# Mutating a nanobody against a DUF370 domain-containing protein

The target was a small DUF370 domain-containing protein, or possibly one domain of it.

Target sequence: MFLHLGGDTSVLLRDVVGIFDLDSIKDSPATKEFLEIARDEGLISMVGTEDKIKSFIITKEKVYYSPISSITLQKRALNIMDLEDGLEEQ

Starting nanobody (VHH): EVQLVESGGGLVQAGGSLRLFCAASGFSLSNLIMAWLRQAPGKRREWVALISSDGLTLYAKSVKDRFTISRDNAKNTVSLQMNSLKPEDTAIYFCAKLDSVGGRLPVSWGQGTQVTVSS

Computed backbone of the complex, before any changes:
């Protein structure tokens, strides 16, 4: 099962470490440094334009910046997980 | 007081092994994403390994299959087993916590532990 991050970009849901809101923590000095380290290491994949990014998604391979809100992506991920487990029929 | 303290660094010959430990005090690791990063002399800090709260791991390509990150939530520790060490692994190694509170990711670092790999 894939989680769509916008545009043509999707990731395997089982590879997702976490989904985070960029707007609420982008000004934290430590969080900003962590994301800059990921960018310097070539680990950032941008989905869309930098001025429209709402979330970042840590995966096994890299960190994705996405224009889709963390709340929306988390809801999508939970629905996919329920389908994969055979628990979701609502 | 909230602290991350790294230990286990030292001098080791190329091809050798070393195990680093990160002890957390003043907070619980159980629901946190934890990571190891490193900084070699004259270089920027880089990713080494990351472990999710449920045990999903991410490794830098340069250390994959040689390094193993693990967590012990009962002891409130994270460790990094480093095998087949190379001189290019020489760096200060930092433990980081990636706190996930309300969709946020506040990050904190420890002070680091020195690893030196001689040829």
């Amino acid at each position: 099962m894939f989680l769509h991050l916008g545009g043509d970009t999707s990731v395997l849901l089982r590879d997702v470490v976490g989904i985070f809101d960029l707007d609420s923590i982008k000004d934290s000095p430590a969080t900003k440094e962590f994301l800059e380290i990921a960018r310097d290491e070539g680990l950032i994949s941008m989905v869309g334009t930098e001025d429209k990014i709402k979330s970042f998604i840590i995966t096994k391979e890299k960190v994705y910046y996405s224009p889709i809100s963390s709340i929306t992506l988390q809801k999508r991920a939970l629905n996919i997980m329920d389908l994969e487990d055979g628990l979701e029929e609502q | 007081e909230v602290q991350l303290v790294e230990s286990g660094g030292g001098l080791v010959q190329a091809g050798g092994s070393l195990r680093l430990f990160c002890a957390a005090s003043g907070f619980s690791l159980s629901n946190l994403i934890m990571a190891w990063l490193r900084q070699a002399p004259g270089k920027r800090r880089e990713w080494v390994a990351l472990i999710s709260s449920d045990g999903l791991t991410l490794y830098a390509k340069s250390v994959k299959d040689r390094f193993t990150i693990s967590r012990d939530n009962a002891k409130n520790t994270v460790s990094l087993q480093m095998n087949s060490l190379k001189p290019e692994d020489t760096a200060i190694y930092f433990c980081a916590k990636l706190d996930s509170v309300g969709g946020r990711l506040p990050v904190s670092w420890g002070q680091g532990t020195q690893v030196t790999v001689s040829s």

The target site spanned strands (including V17, F20, D21, F56 and I58), a helical stretch from A30 to E41, and neighbouring loops (including S24, I25, K26, L43, K60 and E61). Residues are numbered sequentially along each chain, not by an antibody scheme.

All structures and effects on binding here were computed, so they are plausible estimates and not measurements. Each step mutated the parent sequence, meaning the best design up to that point. The first parent was the starting nanobody, which could not be placed reliably on the target.

## Step 1: T57D

With T57D, the binder was predicted to hold the target about as well as the parent sequence. The mutation put a negative charge in CDR2, but neither version had a dependable pose, so no contacts could be assigned. It was not kept.

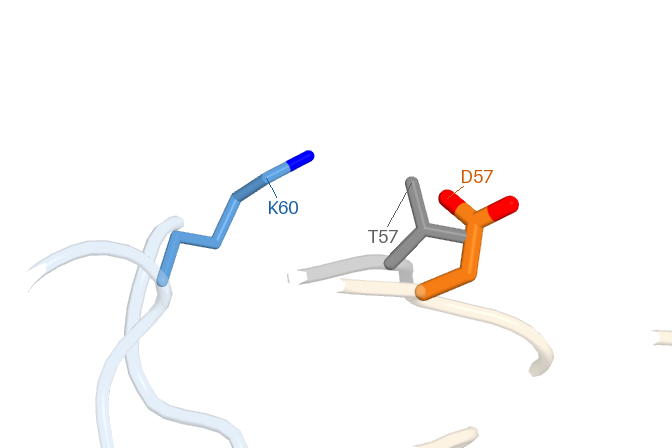
Binder mutation T57D with target K60, showing the old side chain in gray, the new one in orange and the target residue in blue. Each close-up shows one of several predicted models, with close polar atoms joined by dashes; the discussion ignores those that don't recur across predictions.

## Step 2: R104S + L105Y + V107N

Under R104S + L105Y + V107N, the modelled interaction was essentially unaffected. CDR3 lost a positive charge and traded aliphatic side chains for a phenol and an amide. Its placement remained uncertain, and the parent sequence stayed.

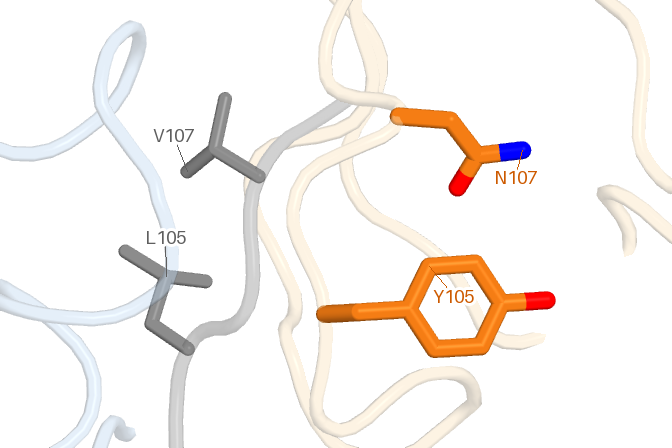
L105Y and V107N, with the old binder laid onto the new pose and no target residue near enough to draw.

## Step 3: L105E

The short version for L105E: likely no change in predicted binding. A carboxylate replaced a hydrophobic CDR3 side chain. With no settled interface before or after, this said little about what the position would need once docked. The mutation was dropped.

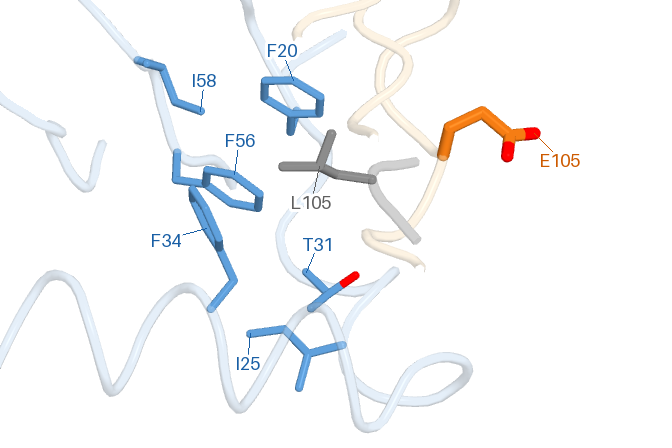
L105E among target F20, I25, T31, F34, F56 and I58.

## Step 4: L58E

With L58E, the binder was predicted to bind more loosely than the parent sequence, which was retained. Neither pose was trustworthy enough to explain why, though the result suggested that this CDR2 position preferred a hydrophobic side chain to an acid.

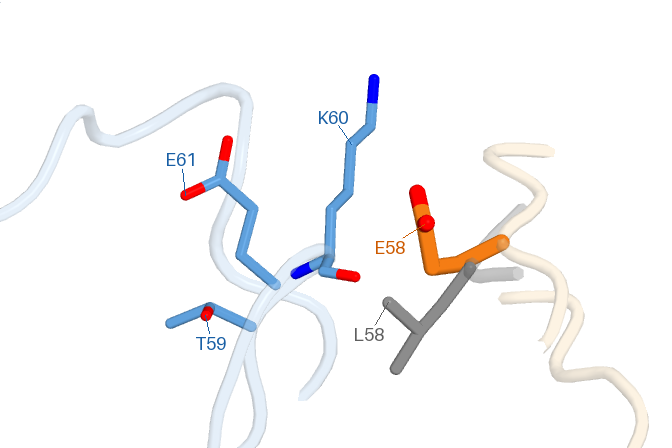
L58E with target T59, K60 and E61.

## Step 5: S28T + L56G + L58I

Under S28T + L56G + L58I, the computed interaction was disfavoured. The mutations added a methyl group in CDR1 and, in CDR2, removed one side chain and moved the branch point of another. There was still no reliable interface from which to assign blame, and the set was discarded.

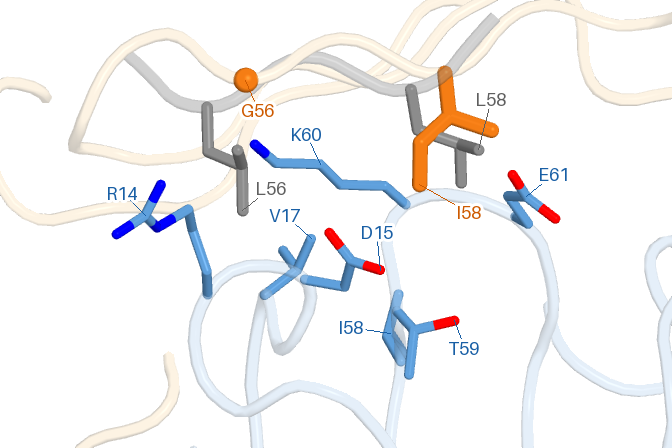
L58I and L56G with target R14, D15, V17, I58, K60 and E61.

## Step 6: L58F + P106D

The short version for L58F + P106D: better predicted binding. The nanobody now took a well-defined pose. Its F58 grazed target L43, K60 and E61, while its D106 in CDR3 made no lasting contact.

An aromatic ring offers a broad surface to a leucine and to the aliphatic stems of charged residues, and replacing proline frees a loop's backbone. Either could have helped. Both mutations entered the parent sequence.

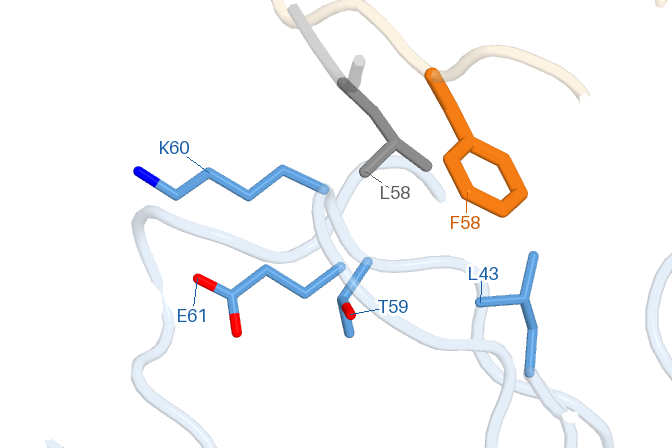
L58F with target L43, T59, K60 and E61.

## Step 7: L56Y + G103I

With L56Y + G103I, the binder was predicted to bind more loosely. In the parent sequence, binder L56 rested against target D15 and V17, and binder G103 shared a main-chain hydrogen bond with target D21. The variant could no longer be placed with confidence. Added bulk at either position may have disturbed the fit, and neither mutation was kept.

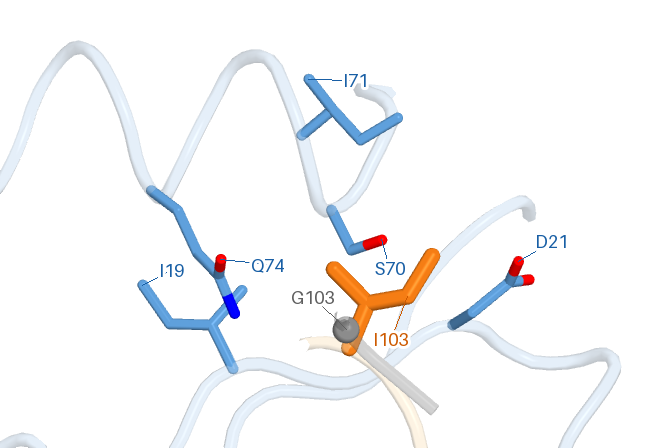
G103I with target I19, D21, S70, I71 and Q74.

## Step 8: L56W + L105N + V107N

Under L56W + L105N + V107N, the modelled interaction was strongly disfavoured. Binder L105 had nestled against target F20, T31 and F56, with a backbone hydrogen bond to target S24. Binder V107 had covered target A30 and T31, and binder L56 had met target D15 and V17.

The variant lost its defined pose. Polar amides probably suited the largely nonpolar patch under CDR3 poorly, although the bulky tryptophan could also have contributed. The parent sequence stayed.

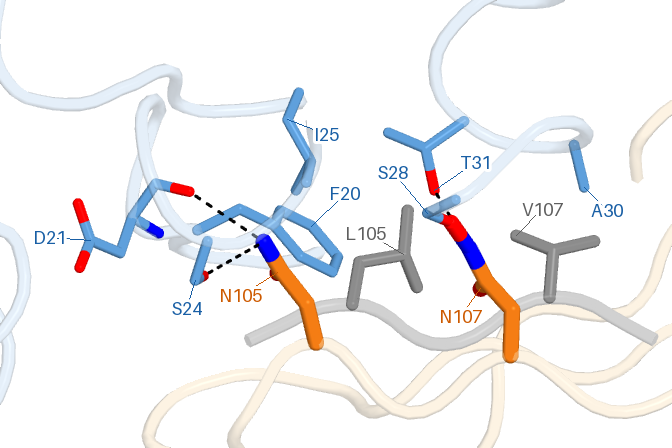
L105N and V107N with target F20, S24, I25, A30 and T31.

## Step 9: I33T + S52H

The short version for I33T + S52H: worse predicted binding. Binder I33 in CDR1 had lain against target V17 and F20, while binder S52 in CDR2 just reached V17. Afterwards the pose was uncertain. Threonine may have covered those hydrophobic strand residues less well, or histidine may have crowded them. The pair was rejected.

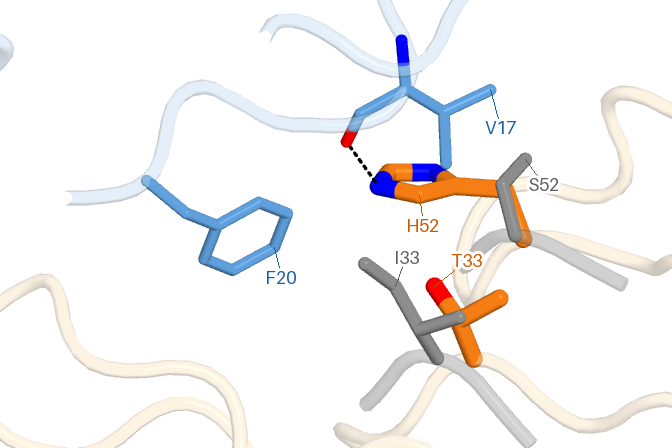
I33T and S52H with target V17 and F20.

## Step 10: G103H

With G103H, the binder was predicted to bind more tightly. Histidine preserved the main-chain hydrogen bond to target D21 and added packing against target S70 and Q74, polar partners that suit an imidazole. That apparently outweighed the loss of a hydrogen bond from binder R104 to the backbone of target D23. H103 joined the parent sequence.

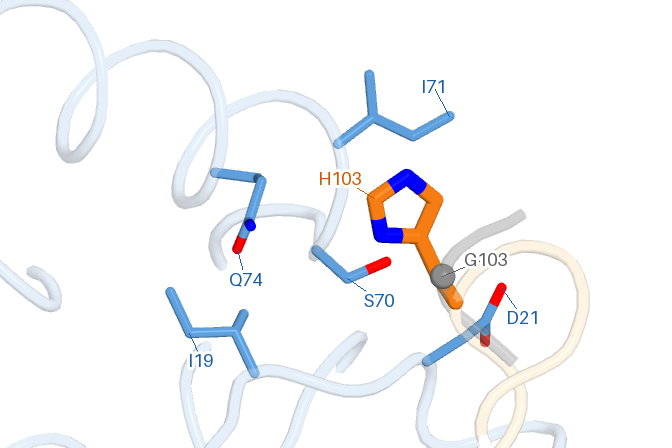
G103H with target I19, D21, S70, I71 and Q74.

## Step 11: R104L + V107I

Under R104L + V107I, the computed interaction was disfavoured. Binder R104 had formed salt bridges with target D21 and D27 and lain along D21, D23 and S24. Binder V107 had touched target A30, T31 and F34, with a backbone hydrogen bond to T31.

No dependable pose remained. Leucine cannot pair with acids, and isoleucine may have fitted the helix less well, but the effects were not separated. Neither was kept.

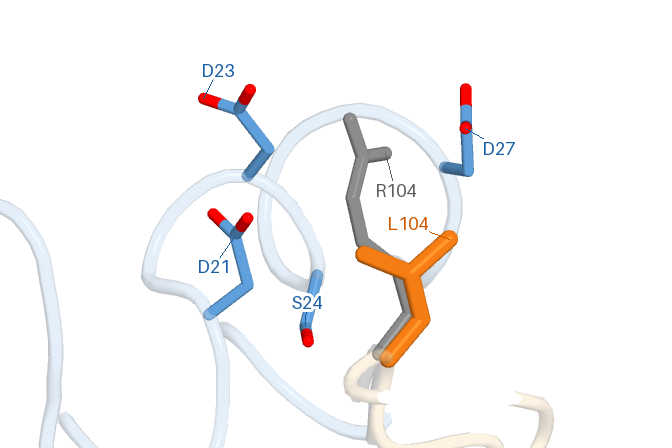
R104L with target D21, D23, S24 and D27.

## Step 12: S28T + R104D

The short version for S28T + R104D: weaker expected binding. Binder position 28 made no steady contact in either form. Binder D104 still touched target S24, but the salt bridges gave way to a negative charge near target D21, making repulsion a likely cause.

Binder H103 gained a hydrogen bond to target Q74 but left S70, and binder W109 lost contact with target F34. The parent sequence was unchanged.

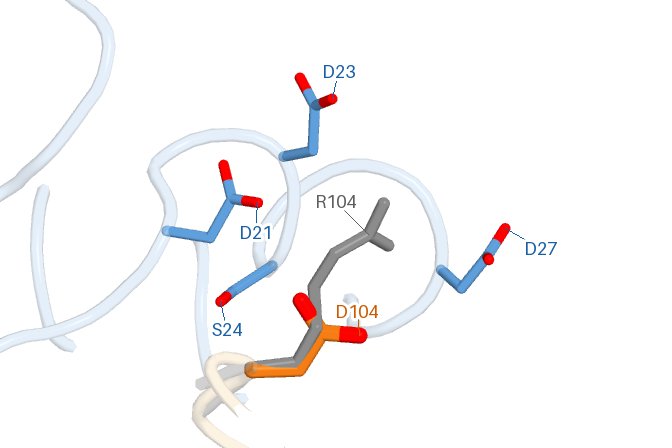
R104D with target D21, D23, S24 and D27.

## Step 13: F58L

With F58L, the binder was predicted to bind more loosely. Leucine still met target K60 and E61 but no longer reached L43. Binder L37, L56 and R104 also lost their packing against target F34, K60 and S24, respectively.

This reversion isolated one mutation from step 6 and showed that phenylalanine contributed in its own right, perhaps by seating the wider interface. F58 stayed.

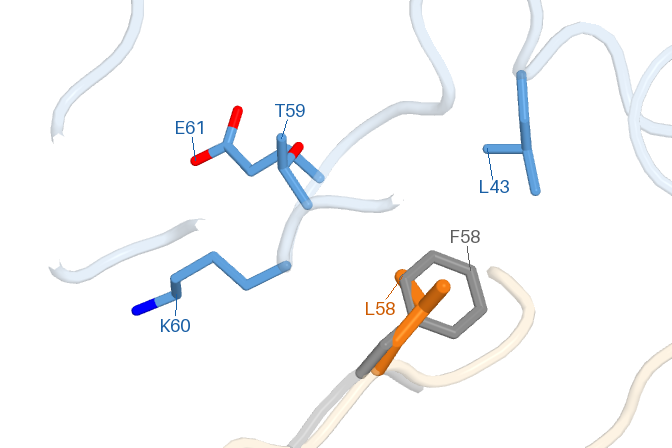
F58L with target L43, T59, K60 and E61.

## Step 14: F58S + V107M

Under F58S + V107M, the modelled interaction was disfavoured. Binder S58 touched target K60 and hydrogen-bonded to its backbone, but gave up L43 and E61. Binder M107 kept valine's packing partners without the backbone hydrogen bond to target T31.

Binder L37 and L98 both came off target F34, while binder R104 exchanged contact with target S24 for a hydrogen bond to the D23 backbone. The new polar contacts seemingly did not repay the lost packing, and the pair was dropped.

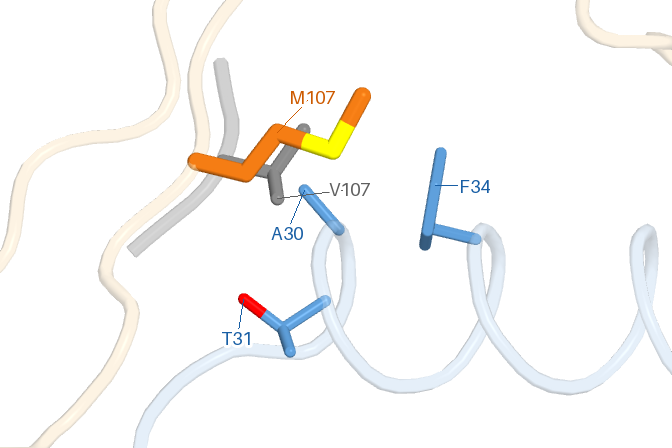
V107M with target A30, T31 and F34.

## Step 15: L56R + H103G

The short version for L56R + H103G: better predicted binding. Where leucine had met target D15, V17 and K60, binder R56 lay against target R14 and hydrogen-bonded to the L13 backbone. Binder G103 kept the main-chain bond to target D21 but surrendered S70 and Q74.

Elsewhere, binder W47 gained contact with target I58, binder R104 swapped target S24 for the D23 backbone, and binder V107 left target A30. Since histidine had beaten glycine in step 10, the long, hydrogen-donating arginine was the likelier source of the gain, though it was not tested alone. Both mutations were carried forward.

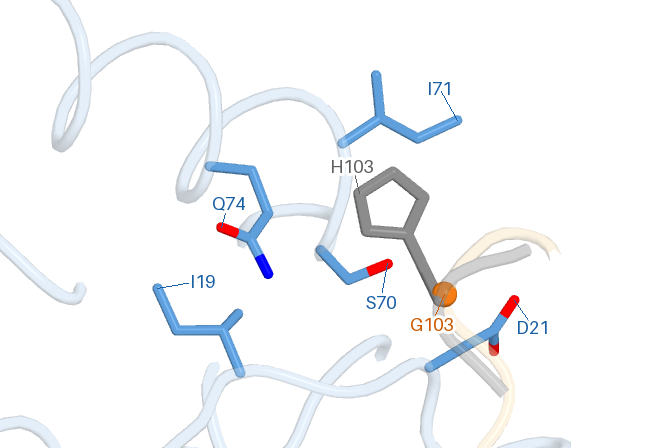
H103G with target I19, D21, S70, I71 and Q74.

## Step 16: L32Y + D54S + R104T

With L32Y + D54S + R104T, the binder was predicted to bind more tightly. Binder positions 32 and 54 had no persistent contacts before or after. Binder T104 settled against target I25, giving up arginine's salt bridges to D21 and D27 and its contacts with D23.

Binder framework residue R45 moved from target I37 to a salt bridge with E33, and binder L98 gained target F20. Binder L105 lost backbone hydrogen bonds to target S24 and T31. The contacts did not single out a cause, but the salt bridges from position 104 were evidently dispensable here. All three mutations entered the parent sequence.

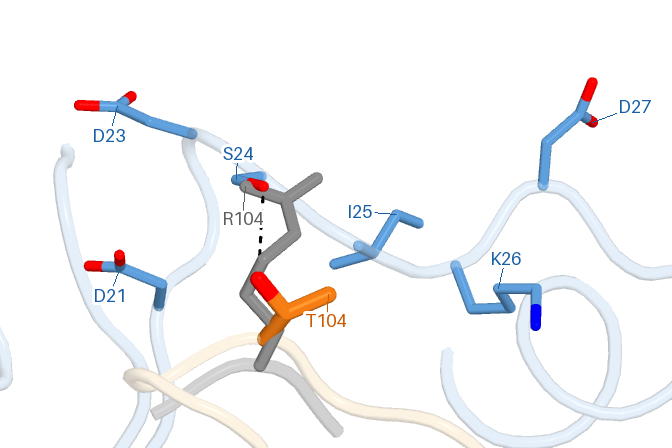
R104T with target D21, D23, S24, I25, K26 and D27.

## Step 17: F58L + D106R

Under F58L + D106R, the computed interaction was strongly disfavoured. Binder F58 had covered target L43, K60 and E61, and binder D106 had come to rest against target K26. The variant had no reliable placement. F58L had already hurt alone, and an arginine beside that lysine may have added repulsion. The parent sequence stayed.

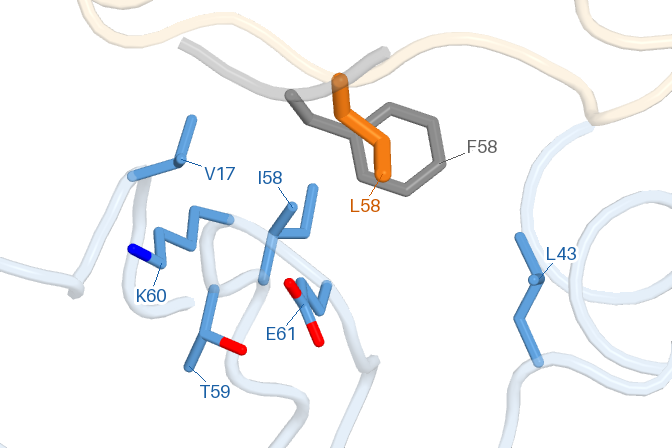
F58L with target V17, L43, I58, T59, K60 and E61.

## Step 18: R56Y + T57Q + L105W

The short version for R56Y + T57Q + L105W: far worse predicted binding. Binder R56 had leaned on target R14 and V16, and binder T57 had brushed target V17 and K60. Binder L105 had sat among target F20, T31, L35 and F56, sharing a main-chain hydrogen bond with K26.

The pose became uncertain. Tryptophan may have overfilled leucine's space, though the CDR2 mutations could share the blame. None was kept.

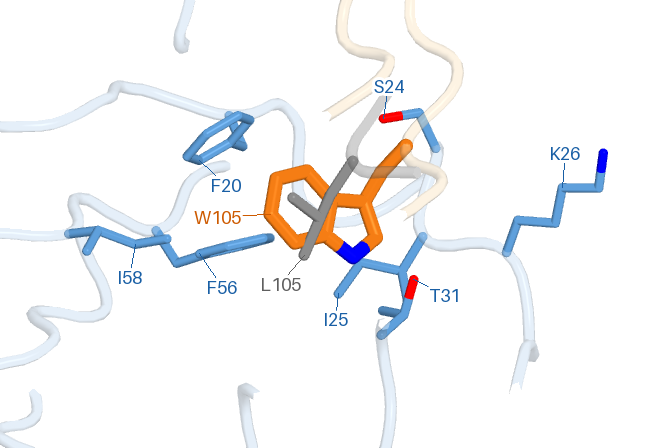
L105W with target F20, I25, K26, T31, F56 and I58.

## Step 19: F58E + L105Y

With F58E + L105Y, the binder was predicted to bind far more loosely, and it lost its defined pose. Glutamate put an acid where the ring had met target L43 and E61, while tyrosine brought bulk and a hydroxyl to the patch around target F20 and F56. Either change could explain the result, and both were discarded.

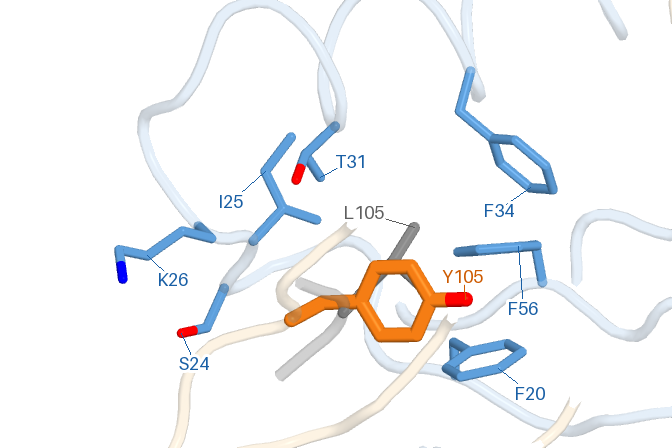
L105Y, with the variant laid onto the earlier design's pose, among target F20, I25, T31, F34 and F56.

## The resulting design

The best design came from step 16 and was predicted to bind far better than the start. It carried L32Y + D54S + L56R + L58F + R104T + P106D and had a confidently modelled interface.

Final sequence: EVQLVESGGGLVQAGGSLRLFCAASGFSLSNYIMAWLRQAPGKRREWVALISSSGRTFYAKSVKDRFTISRDNAKNTVSLQMNSLKPEDTAIYFCAKLDSVGGTLDVSWGQGTQVTVSS

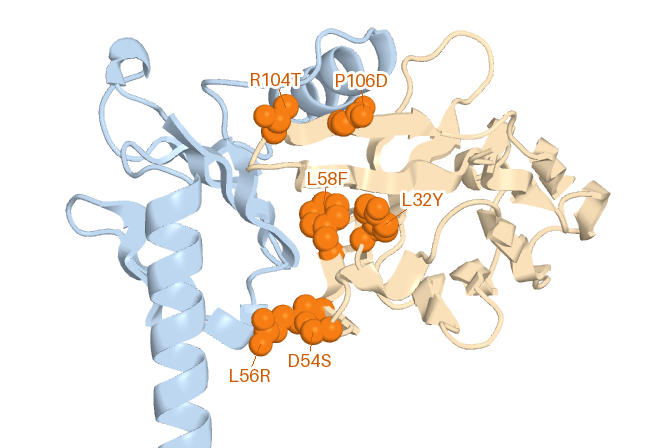
The whole final complex, with the target in pale blue, the binder in pale orange and side chains that differ from the start as orange spheres.

## What this target wants from a binder

The predictions favoured hydrophobic cover of the target's strands and adjoining helix. The clearest preference was for phenylalanine at binder position 58, against target L43, K60 and E61. Medium-sized aliphatic residues also appeared to suit, although that evidence came from combined mutations: binder I33 on target V17 and F20, binder L105 among target F20, T31, L35 and F56, and binder V107 on target T31 and F34.

The unmutated framework carried much of the modelled interface too. Binder W47 spread across target F34, I37, A38, L43, I58 and V63, binder L37 and W109 lay against the helix, and binder R44 and R45 paired with target D40 and E33, respectively.

Around this core, the best-ranked combination had arginine at binder position 56 by target R14, threonine at 104 by target I25, and aspartate at 106 by target K26. Either glycine or histidine at binder position 103 supplied the main-chain hydrogen bond to target D21.

The predictions went against smaller or acidic residues at binder position 58. Once a pose was established, they also went against combinations containing aromatics at 56, asparagine or large aromatics at 105, replacements for V107, isoleucine at 103, aspartate or leucine at 104, arginine at 106, or I33T together with S52H.